Scientist: The target is phosphoribosyl 1,2-cyclic phosphate 1,2-diphosphodiesterase from Bacillota: MRVDLHIHTIYSDGTLTPEQVVDKAFSLKLRAIAITDHDTVEGIEPALNRAKEYLSFEVIPGIEINSFYLDEEVHILGYYIDWKSSILRLTLKALQEERIERTKRIIEKLKDLGIEINLEDISEKASCASIGRPHIAMALVEKKVVSSIEEAFEFYLDKGKPAYVPREKITPYYAVDIVKKSGGISVLAHPGKVKNQSIVKSLINYGIQGIEVYHKDHDEEKVQYYQSIAAKYGLLMTGGSDCHGKPLIMGSQPVPYEYVAQLKQLKKRI

The starting binder is a nanobody: DVQLVESGGGLVQPGGSLRLSCAASESIFGYSLMAWYRQGPGEQRELVAVITSYDSAFYADSVKGRFTISRDNAKNMVYLLMSNLRPEDTAVYYCNRLTGDPWGQGTQVTVSS

Co-folded model of the target and the binder:
């Protein structure tokens, strides 16, 4: 029996509704899925409600929290979170608004320089949950204000440049704390995508509880490597497709139901 | 670590108002999301209000429309203006960064007839 513990919906940057994700997962004969939208829990209740229409099928409430380590994106998955928690919901809302407000202020600074970029130009390149300076840079290149992403940062977006707007980057450690305070199980997402691998040991020392082993960007060598890390440090293993709907790759990873059973065992103890 | 000192609590009648203050020992100017929490007798600490680095504010349903969070980054201050207070607002109120630890002593607010 197979599962998929890494799926996005229209509530972040996927193309399918939570209900469509559930229907498709059941038709693929998956035993369980997790809804893990970027920085939001709004897709969980619709998915849970839809899953009631199916026998022997489980939806796990999850999240994928965006964070940064040494200017590199690091994602923290949460499983069996208390998605109704007012602390969690207010936290996520504030984080999303901070990203949007920063983006709007960068746009205002660019406008003062005679450069017209709208929030709509940027939102087609990223969801509200993931919007940031790289997407602004892409919009500047598309509008031929600069010739490259590097030029956008060098002339406008870097610290000390005319369109720089400071913000506190959320760390992977804070992301783990958010998951913990929501009653969830914290897991390092797709570690094979992170250039600075020192984050793996740092998060283990901080108390992260699992590591994503199966992922579309993990070849067999990476799968084996992260399985060995999980065994060495006593971490839970997870896996998923990271499906966004196009292409529809849900269920493409050989993730055994045993990983869900182990998540449930840990959840009972915490 | 930043130290945060809460003040402005007290005893007030139902329907009354209080203004809580939170002073930071170090500058958190322009970068931190700040919050007010409260903990009533025998209850878990709950998040009451959040303010972003750019002054957007969000509130728990229980206080929306009655409480106003604000900040003064130049003075390293965060405020909570509480109006139309009710007995169920009785709690120790704490400020912190949104995900911060450890907690300060807090300031007691007591709403009683």
């Amino acid at each position: 029996m197979r599962v998929d513990l890494h799926i996005h919906t229209i509530y972040s940057d996927g193309t399918l509704t939570p209900e469509q994700v559930v229907d498709k997962a059941f038709s693929l004969k998956l035993r369980a899925i997790a809804i893990t939208d970027h920085d939001t829990v709004e897709g969980i209740e619709p998915a849970l409600n839809r899953a009631k229409e199916y026998l022997s099928f489980e939806v796990i409430p999850g999240i994928e929290i965006n964070s940064f380590y040494l200017d590199e994106e690091v994602h923290i998955l949460g499983y069996y979170i208390d998605w109704k928690s007012s602390i969690l919901r207010l936290t996520l809302k504030a984080l999303q608004e901070e990203r949007i407000e920063r983006t709007k202020r960068i746009i205002e600074k660019l406008k003062d320089l005679g450069i017209e970029i709208n929030l709509e130009d940027i939102s087609e390149k990223a969801s509200c949950a993931s919007i940031g300076r790289p997407h602004i840079a892409m919009a500047l290149v598309e509008k031929k204000v600069v010739s490259s992403i590097e030029e956008a940062f060098e002339f406008y977006l870097d610290k000390g440049k005319p369109a720089y707007v400071p913000r506190e980057k959320i760390t992977p450690y804070y992301a783990v704390d958010i998951v913990k305070k929501s009653g969830g199980i914290s897991v390092l997402a797709h570690p094979g995508k992170v250039k600075n691998q020192s984050i793996v040991k740092s998060l283990i020392n901080y108390g992260i509880q699992g590591i994503e082993v199966y992922h579309k960007d993990h070849d067999e060598e990476k799968v084996q490597y992260y399985q060995s890390i999980a065994a060495k440090y006593g971490l839970l293993m997870t896996g998923g497709s990271d499906c966004h709907g196009k292409p529809l790759i849900m269920g493409s990873q050989p993730v055994p139901y045993e990983y869900v059973a182990q998540l449930k065992q840990l959840k009972k103890r915490i | 670590d930043v130290q945060l000192v809460e003040s402005g609590g007290g005893l007030v009648q139902p329907g009354g108002s209080l203004r809580l203050s939170c002073a930071a020992s170090e500058s958190i100017f322009g970068y931190s999301l700040m919050a007010w929490y409260r903990q009533g007798p025998g209850e878990q600490r709950e998040l009451v209000a959040v303010i972003t680095s750019y002054d957007s504010a969000f509130y728990a349903d229980s206080v929306k429309g009655r409480f106003t969070i604000s900040r003064d980054n130049a003075k390293n201050m965060v405020y909570l203006l509480m109006s139309n207070l009710r007995p169920e607002d009785t709690a120790v109120y704490y400020c912190n960064r949104l995900t911060g630890d450890p907690w300060g002593q807090g300031t007691q607010v007591t709403v009683s007839s």

Where does it sit?

Colleague: Mainly along a helical stretch of the target, hydrophobic around Leu90, Ala94 and Leu95 and charged around Glu97, Glu98, Glu101 and Arg105. It also reaches the target's Pro166–Ile170 loop and Tyr174. Numbering is sequential along each chain, not by an antibody scheme. However plausible they sound, all the structures and binding effects here are computed, not measured.

Scientist: What do Y54E, S56I and F58R around CDR2, plus T99D in CDR3, do to predicted binding?

Colleague: Decline, and a large one. In the starting design, Tyr54 lies against the target's Glu98, Glu101 and Arg105, Ser56 hydrogen-bonds to Glu101, Phe58 covers Lys93, Ala94 and Glu97, and Thr99 touches Tyr174 and Ile178. The variant has no reliable placement, so I can't blame any single mutation.

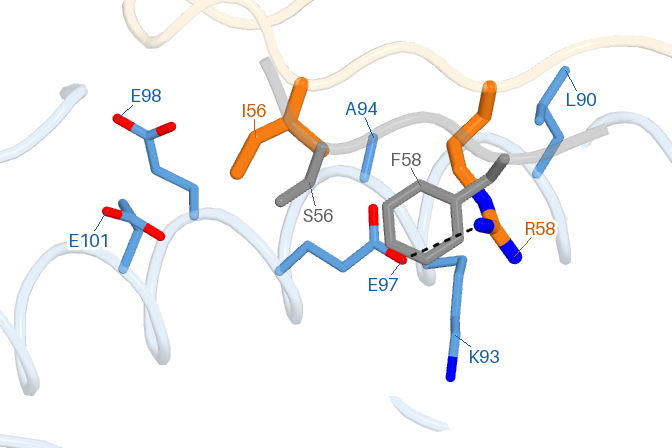
F58R and S56I near target Lys93, Ala94, Glu97 and Glu101, with old side chains gray, new ones orange and target residues blue. The close-ups each come from a single predicted structure, whose polar contacts are dashed; a bond that most other predictions lack is treated as absent in the text.

Scientist: What does S53I, in CDR2, do to affinity?

Colleague: It reduces predicted affinity sharply. The binder's Ser53 hydrogen-bonds to the target's Glu98 through both backbone and side chain. Isoleucine has no hydroxyl to offer that carboxylate, which may matter here, but the modelled complex is too uncertain to tell.

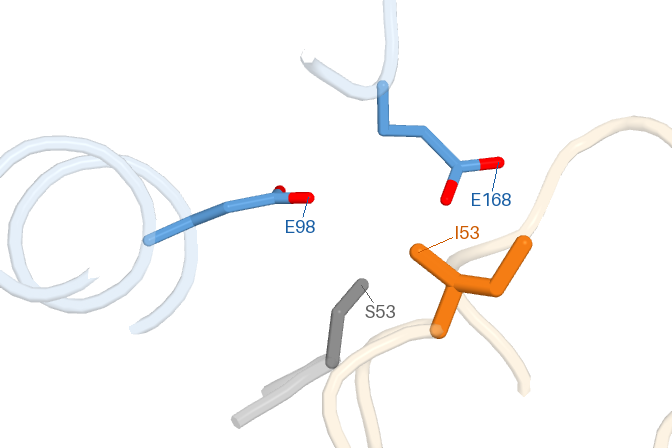
S53I with target Glu98 and Glu168.

Scientist: Is binding diminished with Y54E alone?

Colleague: No, it is predicted to be enhanced, and this becomes the working design. Tyrosine's contact with the target's Glu98 and its hydrogen bond to the Pro166 backbone are gone. Glutamate still lies against Glu101 and Arg105, but adds a backbone hydrogen bond to the first and a salt bridge to the second. Pairing with that positive charge plausibly explains the gain.

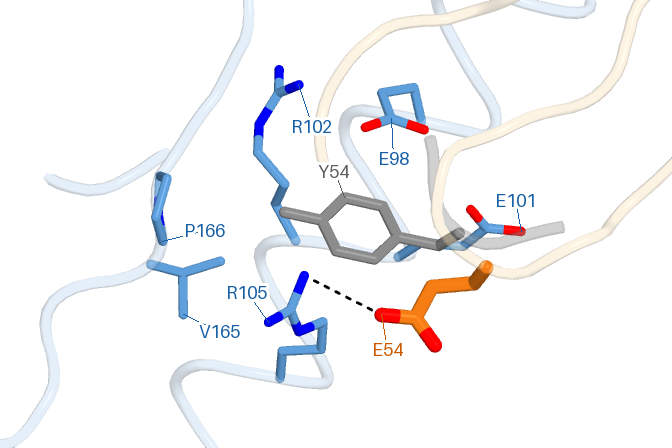
Y54E with target Glu98, Glu101, Arg105 and Pro166.

Scientist: Is Y31N, in CDR1, a favorable change?

Colleague: No, it is predicted to be unfavorable. The binder's Tyr31 rests on the target's Pro166 and Arg167. With asparagine, there is just a backbone-to-backbone hydrogen bond to Glu168, which apparently doesn't compensate for the ring's broad surface.

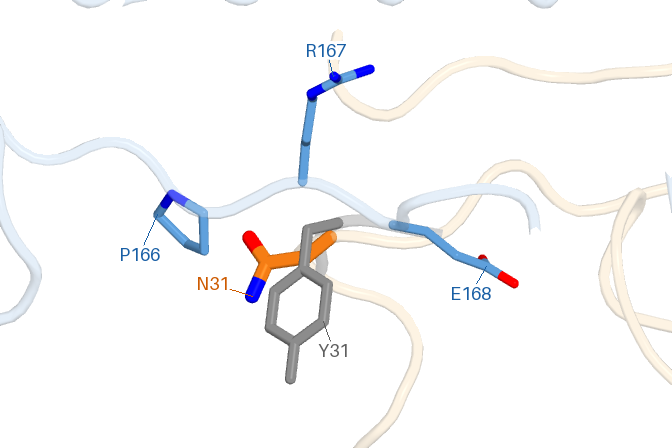
Y31N with target Pro166, Arg167 and Glu168.

Scientist: Would S53T, E54R and S56K in CDR2, with D101S in CDR3, keep, gain or lose binding?

Colleague: They are likely to lose binding. Thr53 retains the hydrogen bonds to the target's Glu98 and adds one to Arg105. Arg54 finds a salt bridge with Glu108, but puts a positive charge beside Arg105, the glutamate's former partner. Lys56 trades serine's Glu101 bond for contact with Glu97, and Tyr31 leaves Arg167. Binder position 101 makes no lasting contact either way. I suspect charge repulsion, though no mutation is isolated.

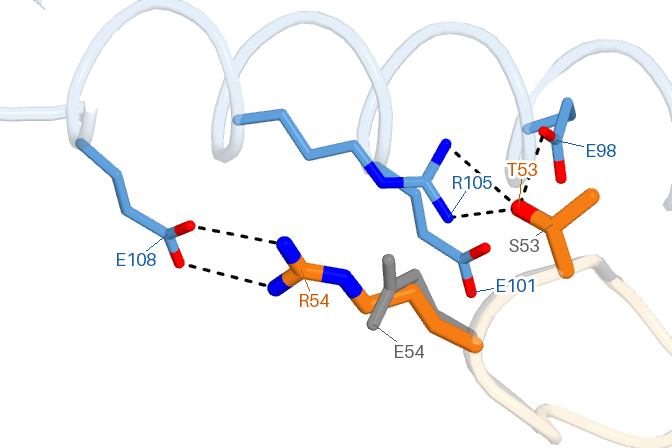
E54R and S53T with target Glu98, Glu101, Arg105 and Glu108.

Scientist: Would S53I destabilize the complex now that Glu54 is present?

Colleague: Yes, the complex is likely destabilized. Both hydrogen bonds to the target's Glu98 disappear, and isoleucine only grazes Glu101 and Arg105. Although Ser56 gains contact with Glu97, Glu54 loses its backbone bond to Glu101 and Tyr31 leaves Pro166 and Arg167. The cost may therefore extend beyond the missing hydroxyl.

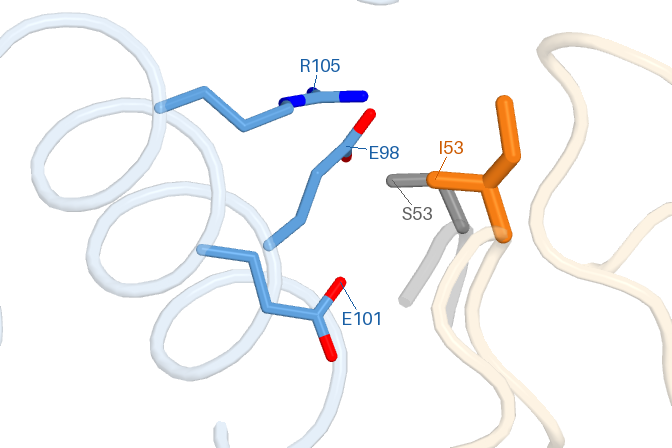
S53I with target Glu98, Glu101 and Arg105.

Scientist: Briefly, what is the consequence of L98A, in CDR3?

Colleague: A steep predicted decline. The binder's Leu98 nestles against the target's Thr91 and Leu95. With alanine, no trustworthy arrangement emerges. My inference is that a methyl group is too short to fill this hydrophobic contact.

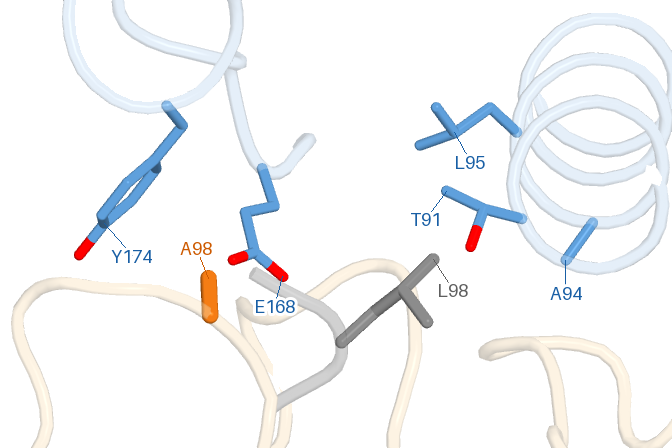
L98A, with the variant laid onto the earlier design's pose, near target Thr91, Ala94 and Leu95.

Scientist: How does Y31G affect affinity?

Colleague: It reduces predicted affinity. Glycine gives up the packing against the target's Pro166 and Arg167 and hardly reaches Glu168. The binder's Ser56 picks up Glu97, but its Leu98 loses Leu95. Like asparagine, this suggests that position 31 needs enough bulk to cover the loop.

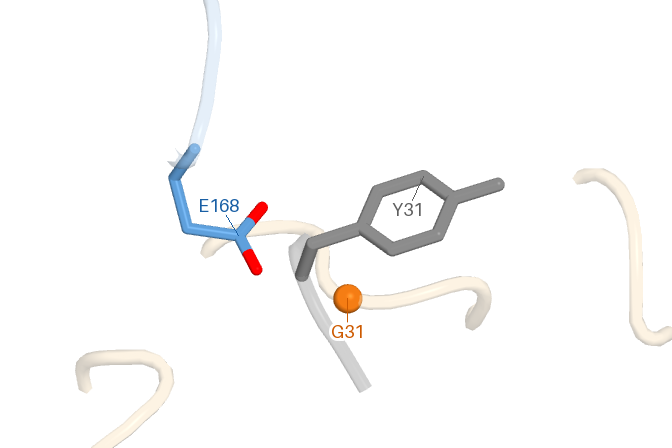
Y31G, with the old binder laid onto the new pose, near target Glu168.

Scientist: Do T52R and E54Y in CDR2, with T99M and G100W in CDR3, diminish binding?

Colleague: Yes, greatly, by prediction. In the working design, Thr52 touches the target's Glu97 and hydrogen-bonds to Glu101, Glu54 pairs with Arg105, Thr99 meets Tyr174 and Gly100 skims it. All four replacements are larger, and the salt-bridging acid is gone. Crowding is possible, but without a dependable structure that remains a guess.

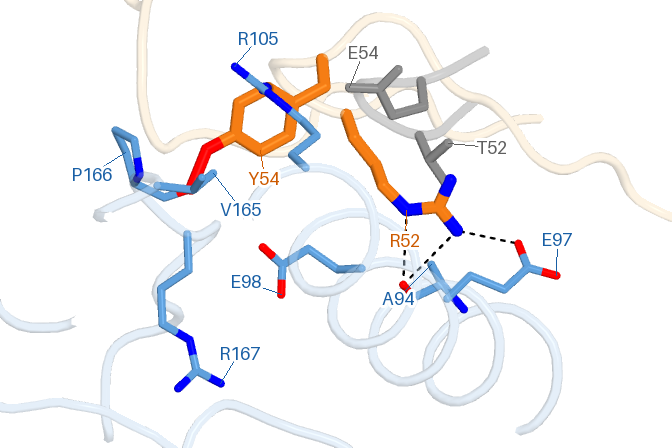
T52R and E54Y with target Glu97, Glu98, Arg105 and Pro166.

Scientist: Is F58V, at the end of CDR2, favorable?

Colleague: No, the prediction is strongly unfavorable. The binder's Phe58 spans the target's Leu90, Lys93, Ala94 and Glu97, whereas valine reaches only the middle two. Tyr31 also loses Pro166 and Arg167, and Leu33 loses Ala94. Hydrophobicity alone seems insufficient: the ring's breadth may help seat the whole nanobody.

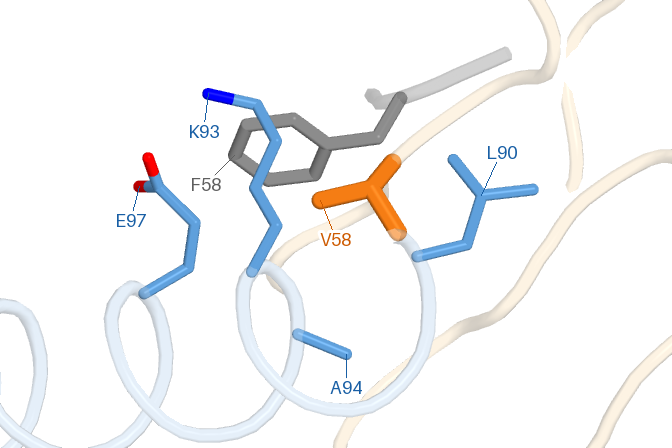
F58V with target Leu90, Lys93, Ala94 and Glu97.

Scientist: Is a variant with Y31L, S53T, E54Y and S56K expected to keep, gain or lose binding?

Colleague: It is expected to lose binding. Leu31 preserves contact with the target's Pro166 and Arg167, Thr53 keeps the Glu98 bonds, and Lys56 swaps serine's Glu101 bond for a salt bridge with Glu97. Tyr54 packs widely but cannot form the Arg105 salt bridge. Elsewhere, Thr52 loses Glu97 and its Glu101 bond, and Ser32 loses a hydrogen bond to Glu168, which Leu33 now touches. Restoring tyrosine probably contributes, since Y54E alone helps.

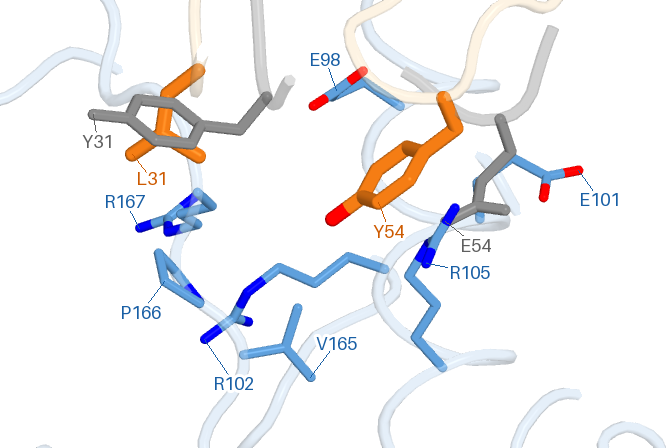
E54Y and Y31L with target Glu101, Arg105, Pro166 and Arg167.

Scientist: Would you expect S56L to destabilize the complex?

Colleague: Yes, I would expect that. The binder's Ser56 hydrogen-bonds to the target's Glu101. Leucine instead leans on Glu97, while Ser32 gains packing against Glu168. A hydrocarbon can pair with neither of the glutamates near position 56, which may explain the loss.

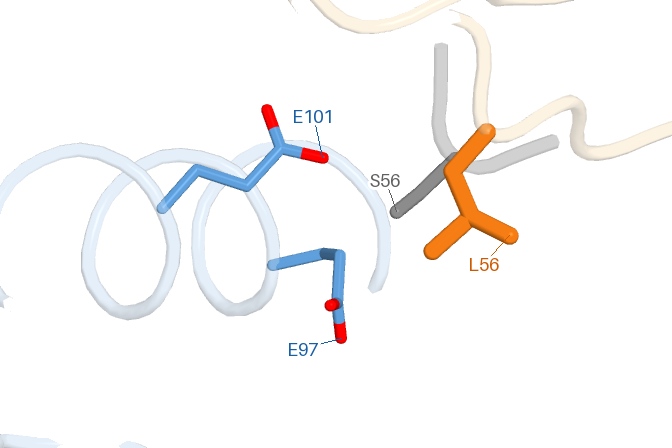
S56L with target Glu97 and Glu101.

Scientist: What about G30K in CDR1, with S53I, D55G and S56K in CDR2?

Colleague: Improvement, as predicted binding goes, and this becomes the working design. Lys56 exchanges serine's bond to the target's Glu101 for packing and a salt bridge with Glu97. Tyr31 adds a backbone hydrogen bond to Glu168, while Glu54 packs less against Arg105 but keeps its salt bridge. Ile53 again gives up the Glu98 bonds and only brushes Glu101 and Arg105. Positions 30 and 55 make no stable contact before or after.

Removing an acid and adding two lysines could suit this glutamate-rich surface. Still, S53I hurts alone and S56K also appears in two weaker variants, so the credit belongs to the combination.

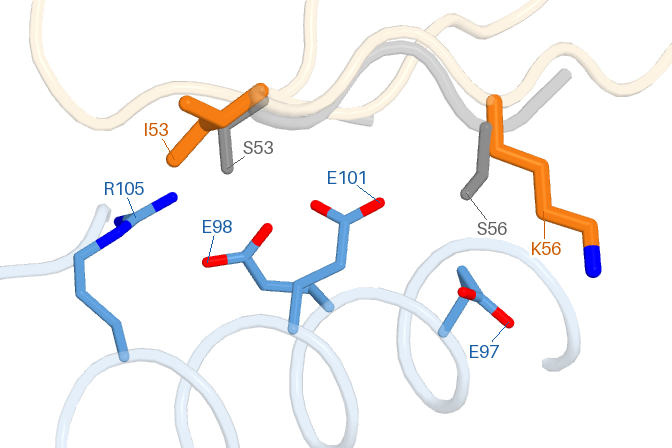
S53I and S56K with target Glu97, Glu98, Glu101 and Arg105.

Scientist: What does I53P do to affinity?

Colleague: It leaves predicted affinity about the same, so the working design retains isoleucine. Proline replaces the faint contacts with the target's Glu101 and Arg105 by packing against Glu98. Leu33 gains Leu95, but Tyr31 loses its backbone bond to Glu168. These small changes may cancel out.

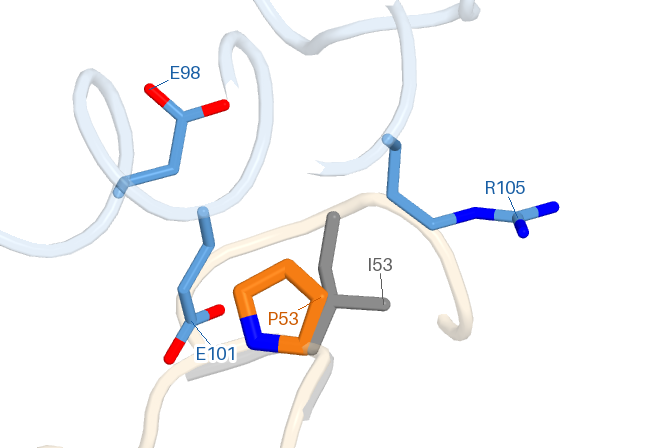
I53P with target Glu98, Glu101 and Arg105.

Scientist: Which design is best overall?

Colleague: The one carrying G30K, S53I, Y54E, D55G and S56K. Its interface is modelled with confidence, and its predicted binding is far better than the starting design's.

Its sequence is: DVQLVESGGGLVQPGGSLRLSCAASESIFKYSLMAWYRQGPGEQRELVAVITIEGKAFYADSVKGRFTISRDNAKNMVYLLMSNLRPEDTAVYYCNRLTGDPWGQGTQVTVSS

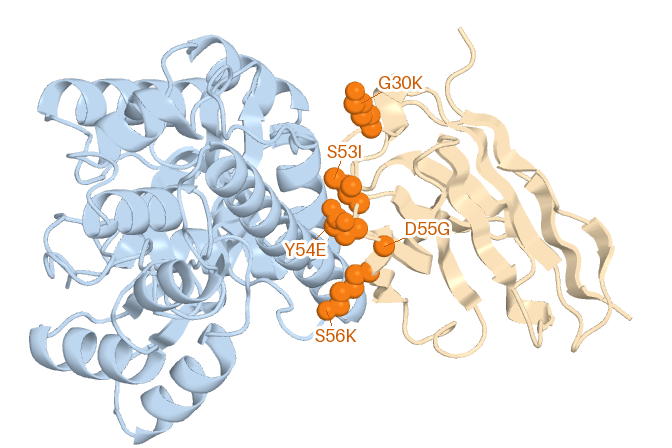
The final complex, with the target pale blue, the binder pale orange and side chains that differ from the start as orange spheres.

Scientist: So what does this target want from a binder?

Colleague: The predictions favor substantial hydrophobic side chains at three binder positions: Phe58 across the target's Leu90 to Glu97, Leu98 against Leu95, and Tyr31 over Pro166 and Arg167. Leu33, Leu47 and Val50 add packing along the helix, and Thr99 contacts Glu168, Ile170 and Tyr174, though none of these is tested alone.

At the charged end, they favor glutamate at 54 for the target's Arg105, with Thr52 bonding to Glu101 and, in the final combination, Lys56 pairing with Glu97. Position 53 depends on context: serine beats isoleucine as a single change, yet isoleucine and proline fare alike in the final setting.

They argue against small side chains at 31, 58 or 98, leucine at 56 and, less certainly, a positive charge at 54 facing the target's Arg105.